# Mutating an antibody Fv against an Acb2/Tad1 hairpin domain protein

The target was an Acb2/Tad1 hairpin domain-containing protein from the Terrabacteria group.

Target sequence: MKIDPTEVASRFSYHQPSTEDIRTKHELIRFECGVLAEVLLEHCPESRELSLALTKLDEVCMYANAAVARHQ

Starting Fv: VH: QVQLVESGGGVVQPGRSLRLSCAASGFTIRNNWMHWVRQAPGKGLEWVAIIMAKIGQQYYADSVKGRFTISRDNSKNTLHLQMNSLRAEDTAIYYCARGLKLDEYRPYFRAMDVWGQGTTVTVSS VL: QSVLTQPPSVSEAPRQRVTISCSGSSSNIGSYDVNWYQQFPGKAPKLLIYYDDERLSGVSDRFSGSKSGTSASLAISGLQSEDEAYYYCAAADNSGARLVFGGGTKLTVL

A model of the two together, with the target as the first chain:
Amino acid sequence: MKIDPTEVASRFSYHQPSTEDIRTKHELIRFECGVLAEVLLEHCPESRELSLALTKLDEVCMYANAAVARHQ
Amino acid sequence: QVQLVESGGGVVQPGRSLRLSCAASGFTIRNNWMHWVRQAPGKGLEWVAIIMAKIGQQYYADSVKGRFTISRDNSKNTLHLQMNSLRAEDTAIYYCARGLKLDEYRPYFRAMDVWGQGTTVTVSS
Amino acid sequence: QSVLTQPPSVSEAPRQRVTISCSGSSSNIGSYDVNWYQQFPGKAPKLLIYYDDERLSGVSDRFSGSKSGTSASLAISGLQSEDEAYYYCAAADNSGARLVFGGGTKLTVL
Repeated sequence: MKIDPTEVASRFSYHQPSTEDIRTKHELIRFECGVLAEVLLEHCPESRELSLALTKLDEVCMYANAAVARHQ
Repeated sequence: QVQLVESGGGVVQPGRSLRLSCAASGFTIRNNWMHWVRQAPGKGLEWVAIIMAKIGQQYYADSVKGRFTISRDNSKNTLHLQMNSLRAEDTAIYYCARGLKLDEYRPYFRAMDVWGQGTTVTVSS
Repeated sequence: QSVLTQPPSVSEAPRQRVTISCSGSSSNIGSYDVNWYQQFPGKAPKLLIYYDDERLSGVSDRFSGSKSGTSASLAISGLQSEDEAYYYCAAADNSGARLVFGGGTKLTVL
């Protein structure tokens, strides 16, 4: 999905998300990324590849939460 | 067989601390999501906290966040609940519980299939 | 006040059928699976139903769960005196991690 700059500006100027709404979205994203990490650790043998996968998953969580913070 | 046994309950004054323990036998706590659930006298069940299996991430009910800490000692196969700044409304039977996991290929469930018999915490002045 | 609403009590004659309702919202039952627990006085809860309608191994097929929208039901057919207990529904909330329980329903077998 491409993010339209005018859509971003509209969302920030049109409505401001509550602190509770933002907190809940961040919590859900972190929880679901945690669930995926559990699956990887359950099914993947210890390896350089697993370590890289977990690092990329940390990055997925970071960017998803940045998107929440920017685009309510 | 599969068993959970809680300990560490007692009578304490408001503002004090208690540490609960839960000994697991017949399974390895690191392989399951583990919970604390409490029940005030004559009241219903209230979920308190969870710790994930492999990554050990913790989550709390809003009513206890910042005061309670769930943790585990995998070498002793025990779960713990550190309860600080206790209040009268924390008075309850505290259960530890195991999250359901049907097999190694299925997801962790939030349903709790094994429960201890509980340990009683009374917070009164 | 429970996040999930259950009737405080229900009663029915032996061998009949009873349903126990559990009402929530889109932020819990509407988004997450419902679990059902049975609790006898002085005992720990026992899981009956997980994932809306799946019976745990060893649970009688007289127990069944269902969900529609933001409401769930536990049905017990062929009521026996041994079914007299408290019954709780539970689900996650929109954090994914936190669980909420109903207030519990006391079932009396007349």

Antibody residues carry the prefix H: (heavy) or L: (light) and are numbered sequentially along each chain; target residues have no prefix. All structures and binding effects here are model predictions, and experiments might show otherwise.

The starting design lay along a helical face with acidic residues on either side of F31. H:W33, H:M52, H:Y59, H:R110 and L:A97 surrounded that ring, and the CDR-H2 backbone hydrogen-bonded to E38. H:K54 and H:K101 formed salt bridges with E42, as H:K65 and L:R98 did with E27.

## H:Y108H and L:N94A

A first look at this pair predicted better binding. In CDR-H3, H:Y108 had packed on E38 and hydrogen-bonded to E42, whereas histidine made no steady contact. In CDR-L3, alanine only grazed T24, where asparagine had packed. H:F109 gained packing on F31, but the contacts do not clearly explain the improvement. This variant became the working design.

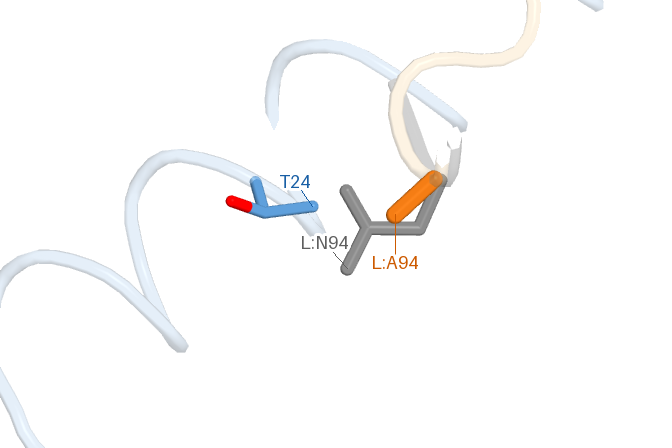
L:N94A near T24, with the old side chain gray, the new one orange and target residues blue. Throughout, dashed lines are the polar contacts of just the one model drawn; some don't hold up in repeat predictions, and the text doesn't count them.

## H:W33F and L:A94W

This variant was a weaker predicted binder than the working design. The smaller ring in CDR-H1 kept E38 but lost F31 and V35, and H:K54 lost its salt bridge. L:W94 reached L28, apparently too little compensation. Both mutations were dropped.

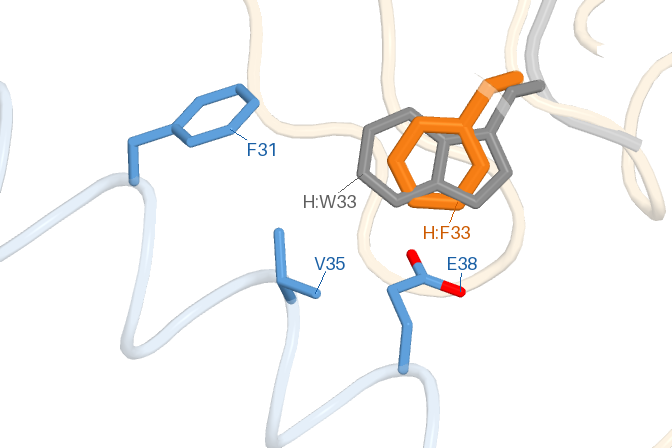
H:W33F with F31, V35 and E38.

## H:E104L and H:Y105G

With these CDR-H3 mutations, predicted affinity held. Leucine removed a negative charge near E42 and still packed on H43. The backbone hydrogen bond to H43 passed to H:G105, while the tyrosine's packing disappeared. Gains and losses may have cancelled, and neither mutation was kept.

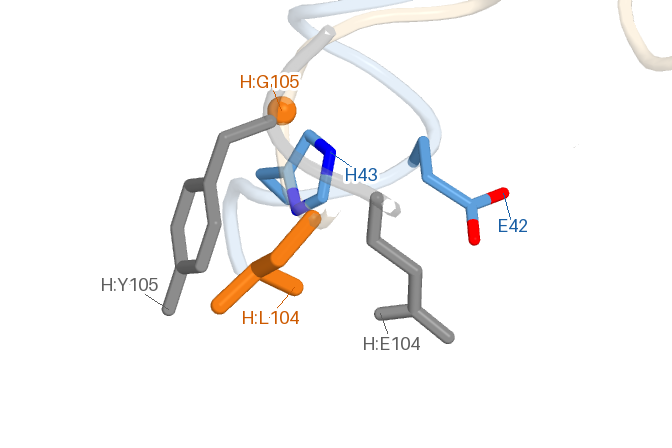
H:E104L and H:Y105G with E42 and H43.

## H:K101I and L:G96K

This pair appeared to hurt modelled binding badly, leaving no reliable pose. Isoleucine could not replace the salt bridge from H:K101 to E42, and lysine added bulk where L:G96 had skimmed L28 and F31. Either could have been responsible, and both were discarded.

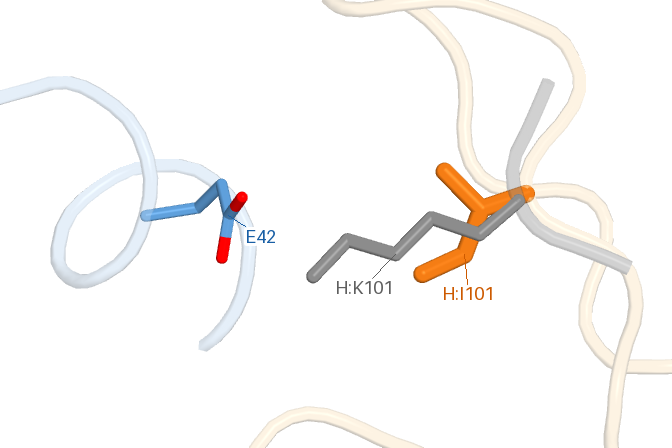
H:K101I near E42, with the variant overlaid on the earlier pose.

## H:I55L, H:Y59F and H:E104R

This variant was a stronger predicted binder and became the working design. In CDR-H2, H:L55 added A37 and L41 to its packing on G34 and E38, and H:F59 extended from F31 to E27 and R30. H:R104 kept the backbone bond to H43 while removing a likely repulsion from E42. Broader packing and better-matched charge may both have contributed.

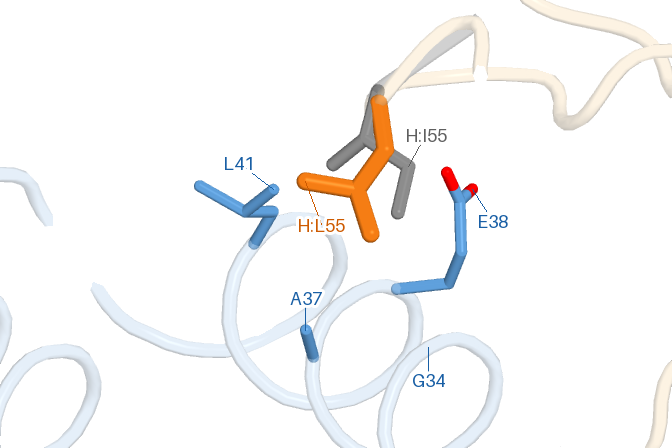
H:I55L with G34, A37, E38 and L41.

## H:Q57N and L:Y32L

After these mutations, predicted affinity fell. H:Q57 had brushed R30 and G34, and L:Y32 in CDR-L1 had brushed L28 and E32; neither shorter replacement held a contact. The framework salt bridge from H:D62 to R23 also went. The pair was set aside.

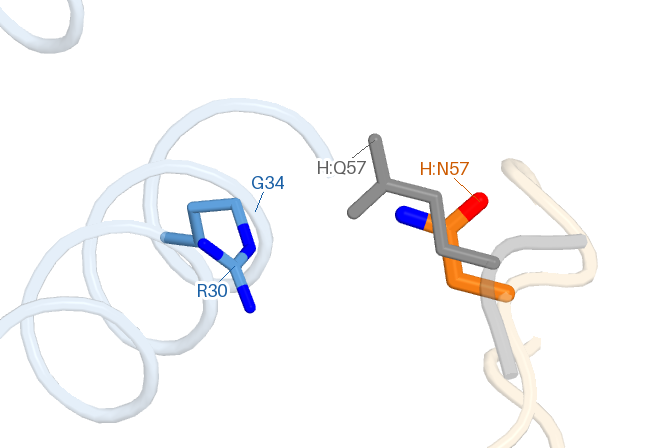
H:Q57N near R30 and G34.

## H:M52Y, H:K54Y and H:L55F

These three aromatics looked very damaging to predicted binding, and no dependable pose emerged. The original CDR-H2 residues had fitted closely along the helix from F31 to E42. Three rings probably crowded that surface, and tyrosine gave up the charge of H:K54. None was retained.

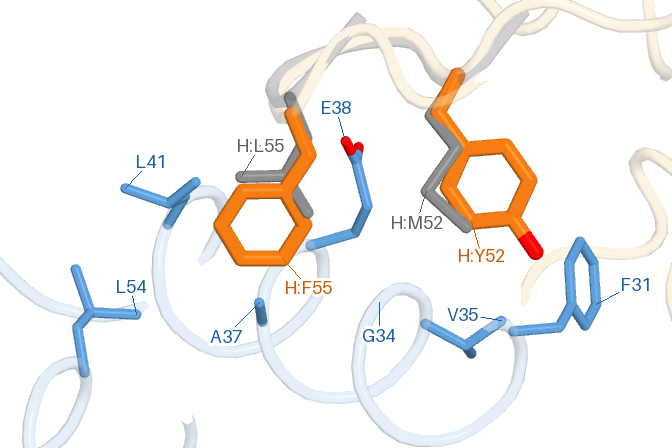
H:L55F and H:M52Y overlaid on the earlier pose, with target residues including F31, G34, E38 and L41.

## H:F59K, H:R110F and L:S95R

This variant was a far weaker predicted binder and was dropped. H:K59 kept only F31 of the ring's three partners, and L:R95 left E27 despite its complementary charge. H:F110 packed on F31, but that apparently could not offset the losses.

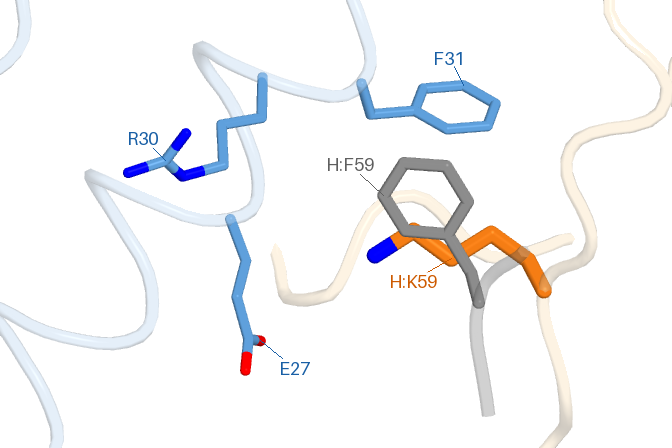
H:F59K with E27, R30 and F31.

## H:F59V and L:S95G

Predicted affinity dropped sharply with these smaller residues. Valine reached F31 but not E27 or R30, and glycine gave up the serine's packing on E27. That end of the interface was probably left underfilled, and the working design stayed unchanged.

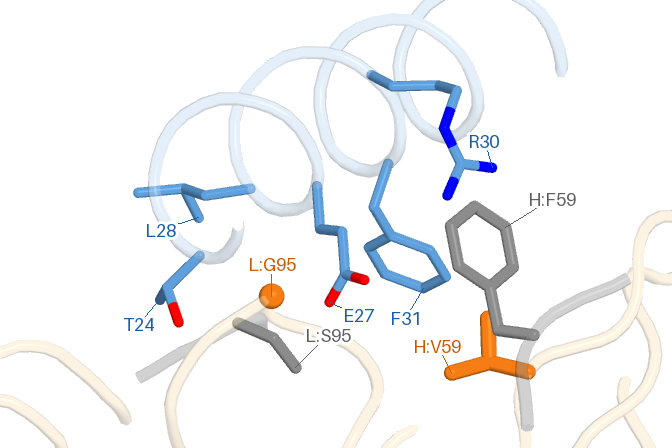
H:F59V and L:S95G with T24, E27, L28, R30 and F31.

## H:F59S and L:S95N

This pair also seemed to weaken modelled binding greatly and was discarded. H:S59 retained only F31, L:N95 moved from E27 to L28, and H:W33 lost F31. The pattern suggested that H:59 needed a ring, although L:S95 had changed alongside it each time.

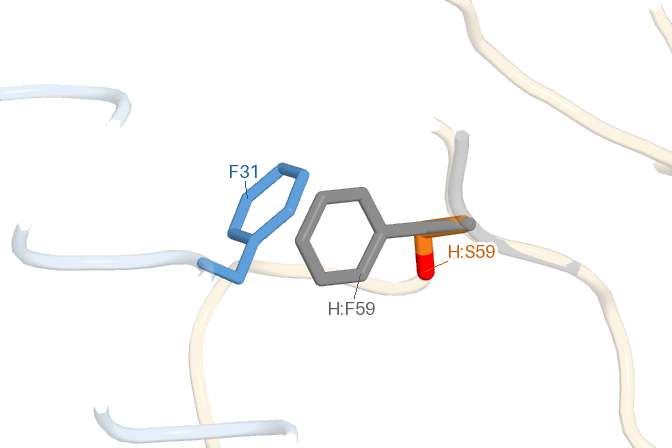
H:F59S beside F31, with the old binder overlaid on the new pose.

## L:Y32A and L:G96F

This variant ranked far below the working design in predicted binding and was not kept. Both original residues had lightly touched L28, and neither replacement made steady contact. Such small losses hardly explain the result; replacing glycine may have distorted CDR-L3.

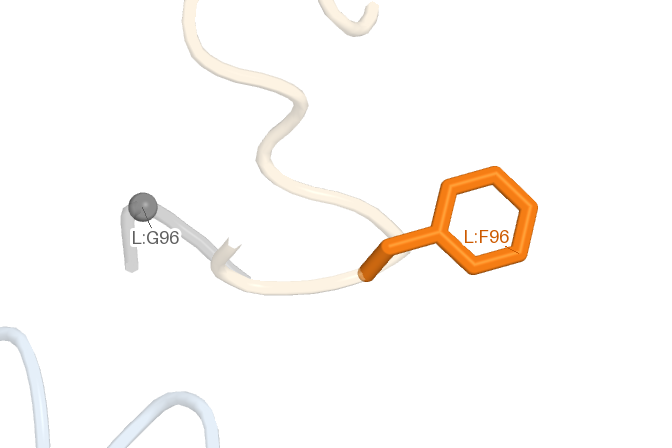
L:G96F, with the old binder overlaid on the new pose and no target residue close enough to draw.

## H:K54I, H:R110K and L:Y32G

These mutations lowered predicted affinity and were dropped. H:I54 preserved the lysine's packing and backbone bond but could not form its salt bridge to E42. H:K110 settled against F31, while L:G32 lost the tyrosine's slight contacts. The missing charge was one possible cause.

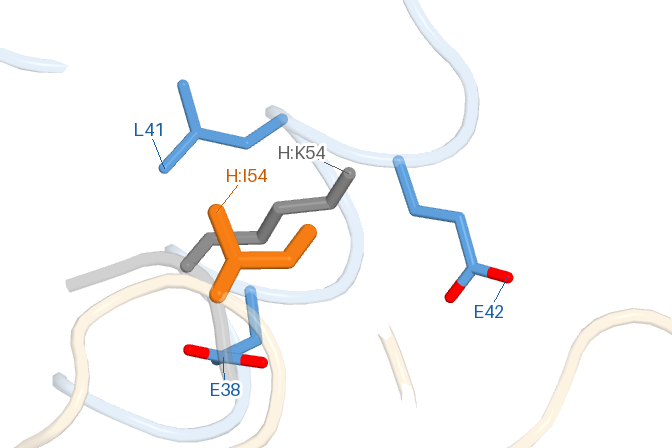
H:K54I with E38, L41 and E42.

## H:A53L and L:G96P

This pair appeared to impair modelled binding severely, with no trustworthy pose, and was set aside. Leucine added bulk in CDR-H2 beside E38, while proline restricted the backbone where glycine had skimmed L28 and F31. Either loop may have lost its fit.

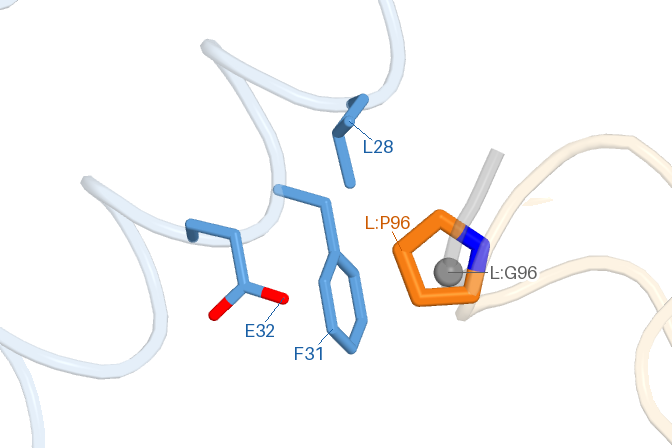
L:G96P with L28, F31 and E32.

## H:M52L, H:L55V and H:F59Y

This variant was comparable to the working design in predicted binding. H:L52 lost G34 and E38, H:V55 lost G34 and A37, and H:Y59 lost E27. New hydrogen bonds from H:A53 to E38 and H:H108 to E42 may have compensated, even without the H:K54 salt bridge. The mutations were not adopted.

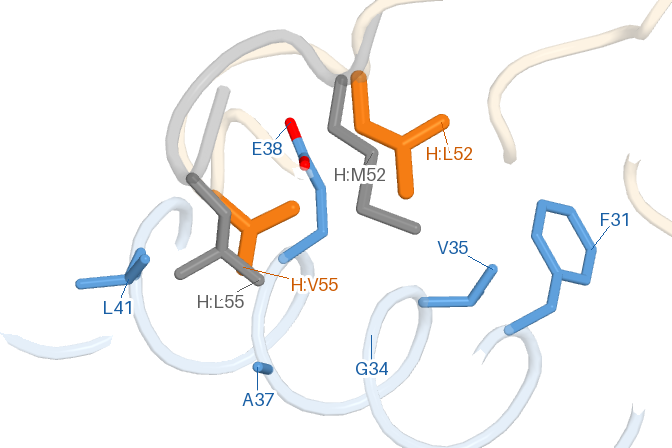
H:L55V and H:M52L with F31, G34, V35, A37, E38 and L41.

## H:F59Y, L:S95T and L:R98N

Predicted affinity held with these mutations, which were not carried forward. Tyrosine packed only on F31, and threonine preserved the serine's contact with E27. Asparagine gave up the L:R98 salt bridge to E27 but also removed a positive charge near R23, possibly an even trade.

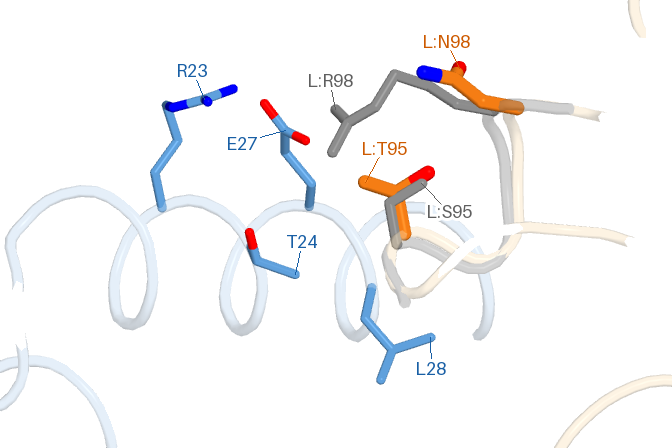
L:S95T and L:R98N with R23, T24, E27 and L28.

## H:L55G and L:S95M

This pair looked strongly harmful to predicted binding and was dropped. Glycine kept the backbone bond to E38 but lost all of the leucine's packing. Methionine added T24 to the contact with E27, apparently too little to compensate.

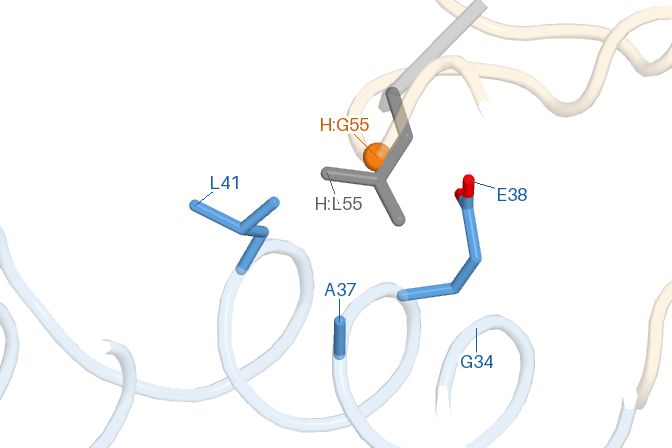
H:L55G with G34, A37, E38 and L41.

## H:F59Y and L:G96V

This variant was a much weaker predicted binder and was discarded. H:Y59 kept only F31, while L:V96 gained packing on L28, F31 and E32. Tyrosine had been tolerated in other combinations, so suspicion fell on valine: extra contacts may not repay the loss of glycine's small size and backbone freedom.

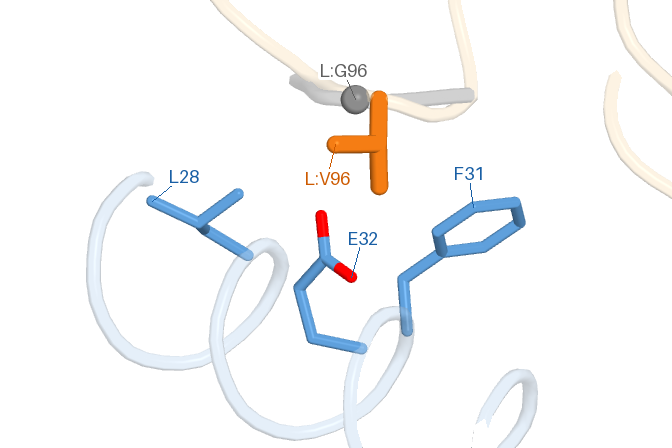
L:G96V with L28, F31 and E32, the old binder overlaid on the new pose.

## H:Q57E and H:F109L

With these mutations, predicted affinity rose, and both were kept. Where glutamine had only brushed R30, glutamate packed against it and formed a salt bridge. H:L109 lost the ring's contacts with F31 and V35, and H:K54 lost its salt bridge, but H:W33 and H:A53 gained hydrogen bonds to E38. The new charge pair was a plausible contributor, though it was never tested alone.

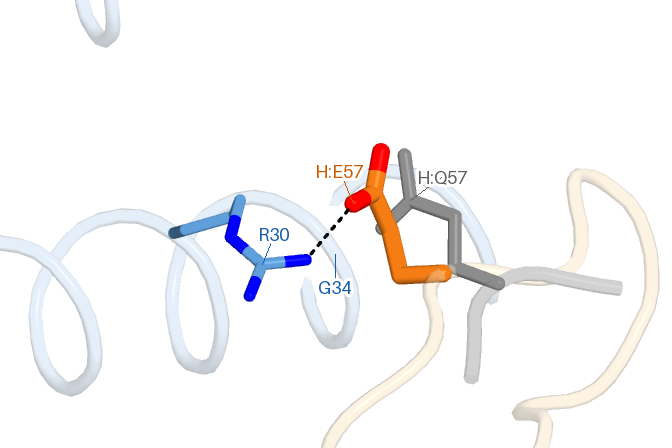
H:Q57E with R30 and G34.

## The resulting design

That last variant was the best overall, with a confidently modelled interface and far better predicted binding than the start. It carried H:I55L, H:Q57E, H:Y59F, H:E104R, H:Y108H, H:F109L and L:N94A.

Final Fv: VH: QVQLVESGGGVVQPGRSLRLSCAASGFTIRNNWMHWVRQAPGKGLEWVAIIMAKLGEQFYADSVKGRFTISRDNSKNTLHLQMNSLRAEDTAIYYCARGLKLDRYRPHLRAMDVWGQGTTVTVSS VL: QSVLTQPPSVSEAPRQRVTISCSGSSSNIGSYDVNWYQQFPGKAPKLLIYYDDERLSGVSDRFSGSKSGTSASLAISGLQSEDEAYYYCAAADASGARLVFGGGTKLTVL

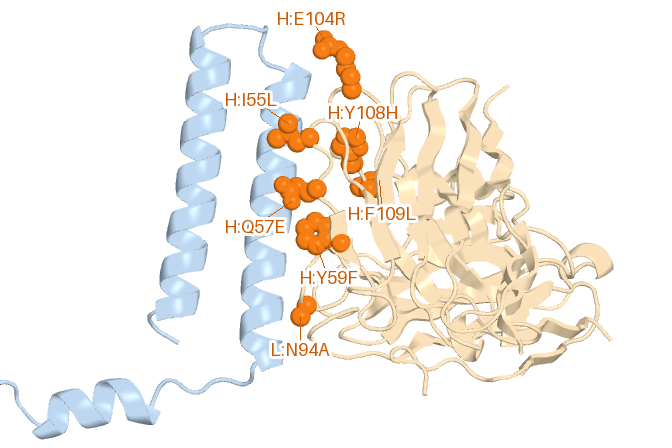
The final complex, with the target pale blue, the binder pale orange and mutated side chains as orange spheres.

## What this target wants

Because mutations came in groups, preferences at single positions remain inferences. The predictions favor a hydrophobic cluster around F31, with tryptophan at H:33, methionine or leucine at H:52, and phenylalanine or tyrosine at H:59. They also favor an aliphatic side chain at H:55 against L41, and hydrogen bonds to E38 from H:W33 and the CDR-H2 backbone.

Around that core, they favor complementary charge: glutamate at H:57 for R30, lysine at H:101 for E42, and H:K65 facing E27. The salt bridges from H:K54 and L:R98 appeared dispensable in some combinations.

The predictions argue against crowding CDR-H2 with large residues, removing the ring at H:59 or stripping H:55 to glycine. In CDR-L3 they favor serine or threonine at L:95 and glycine at L:96, since every variant that replaced this glycine had far worse predicted binding.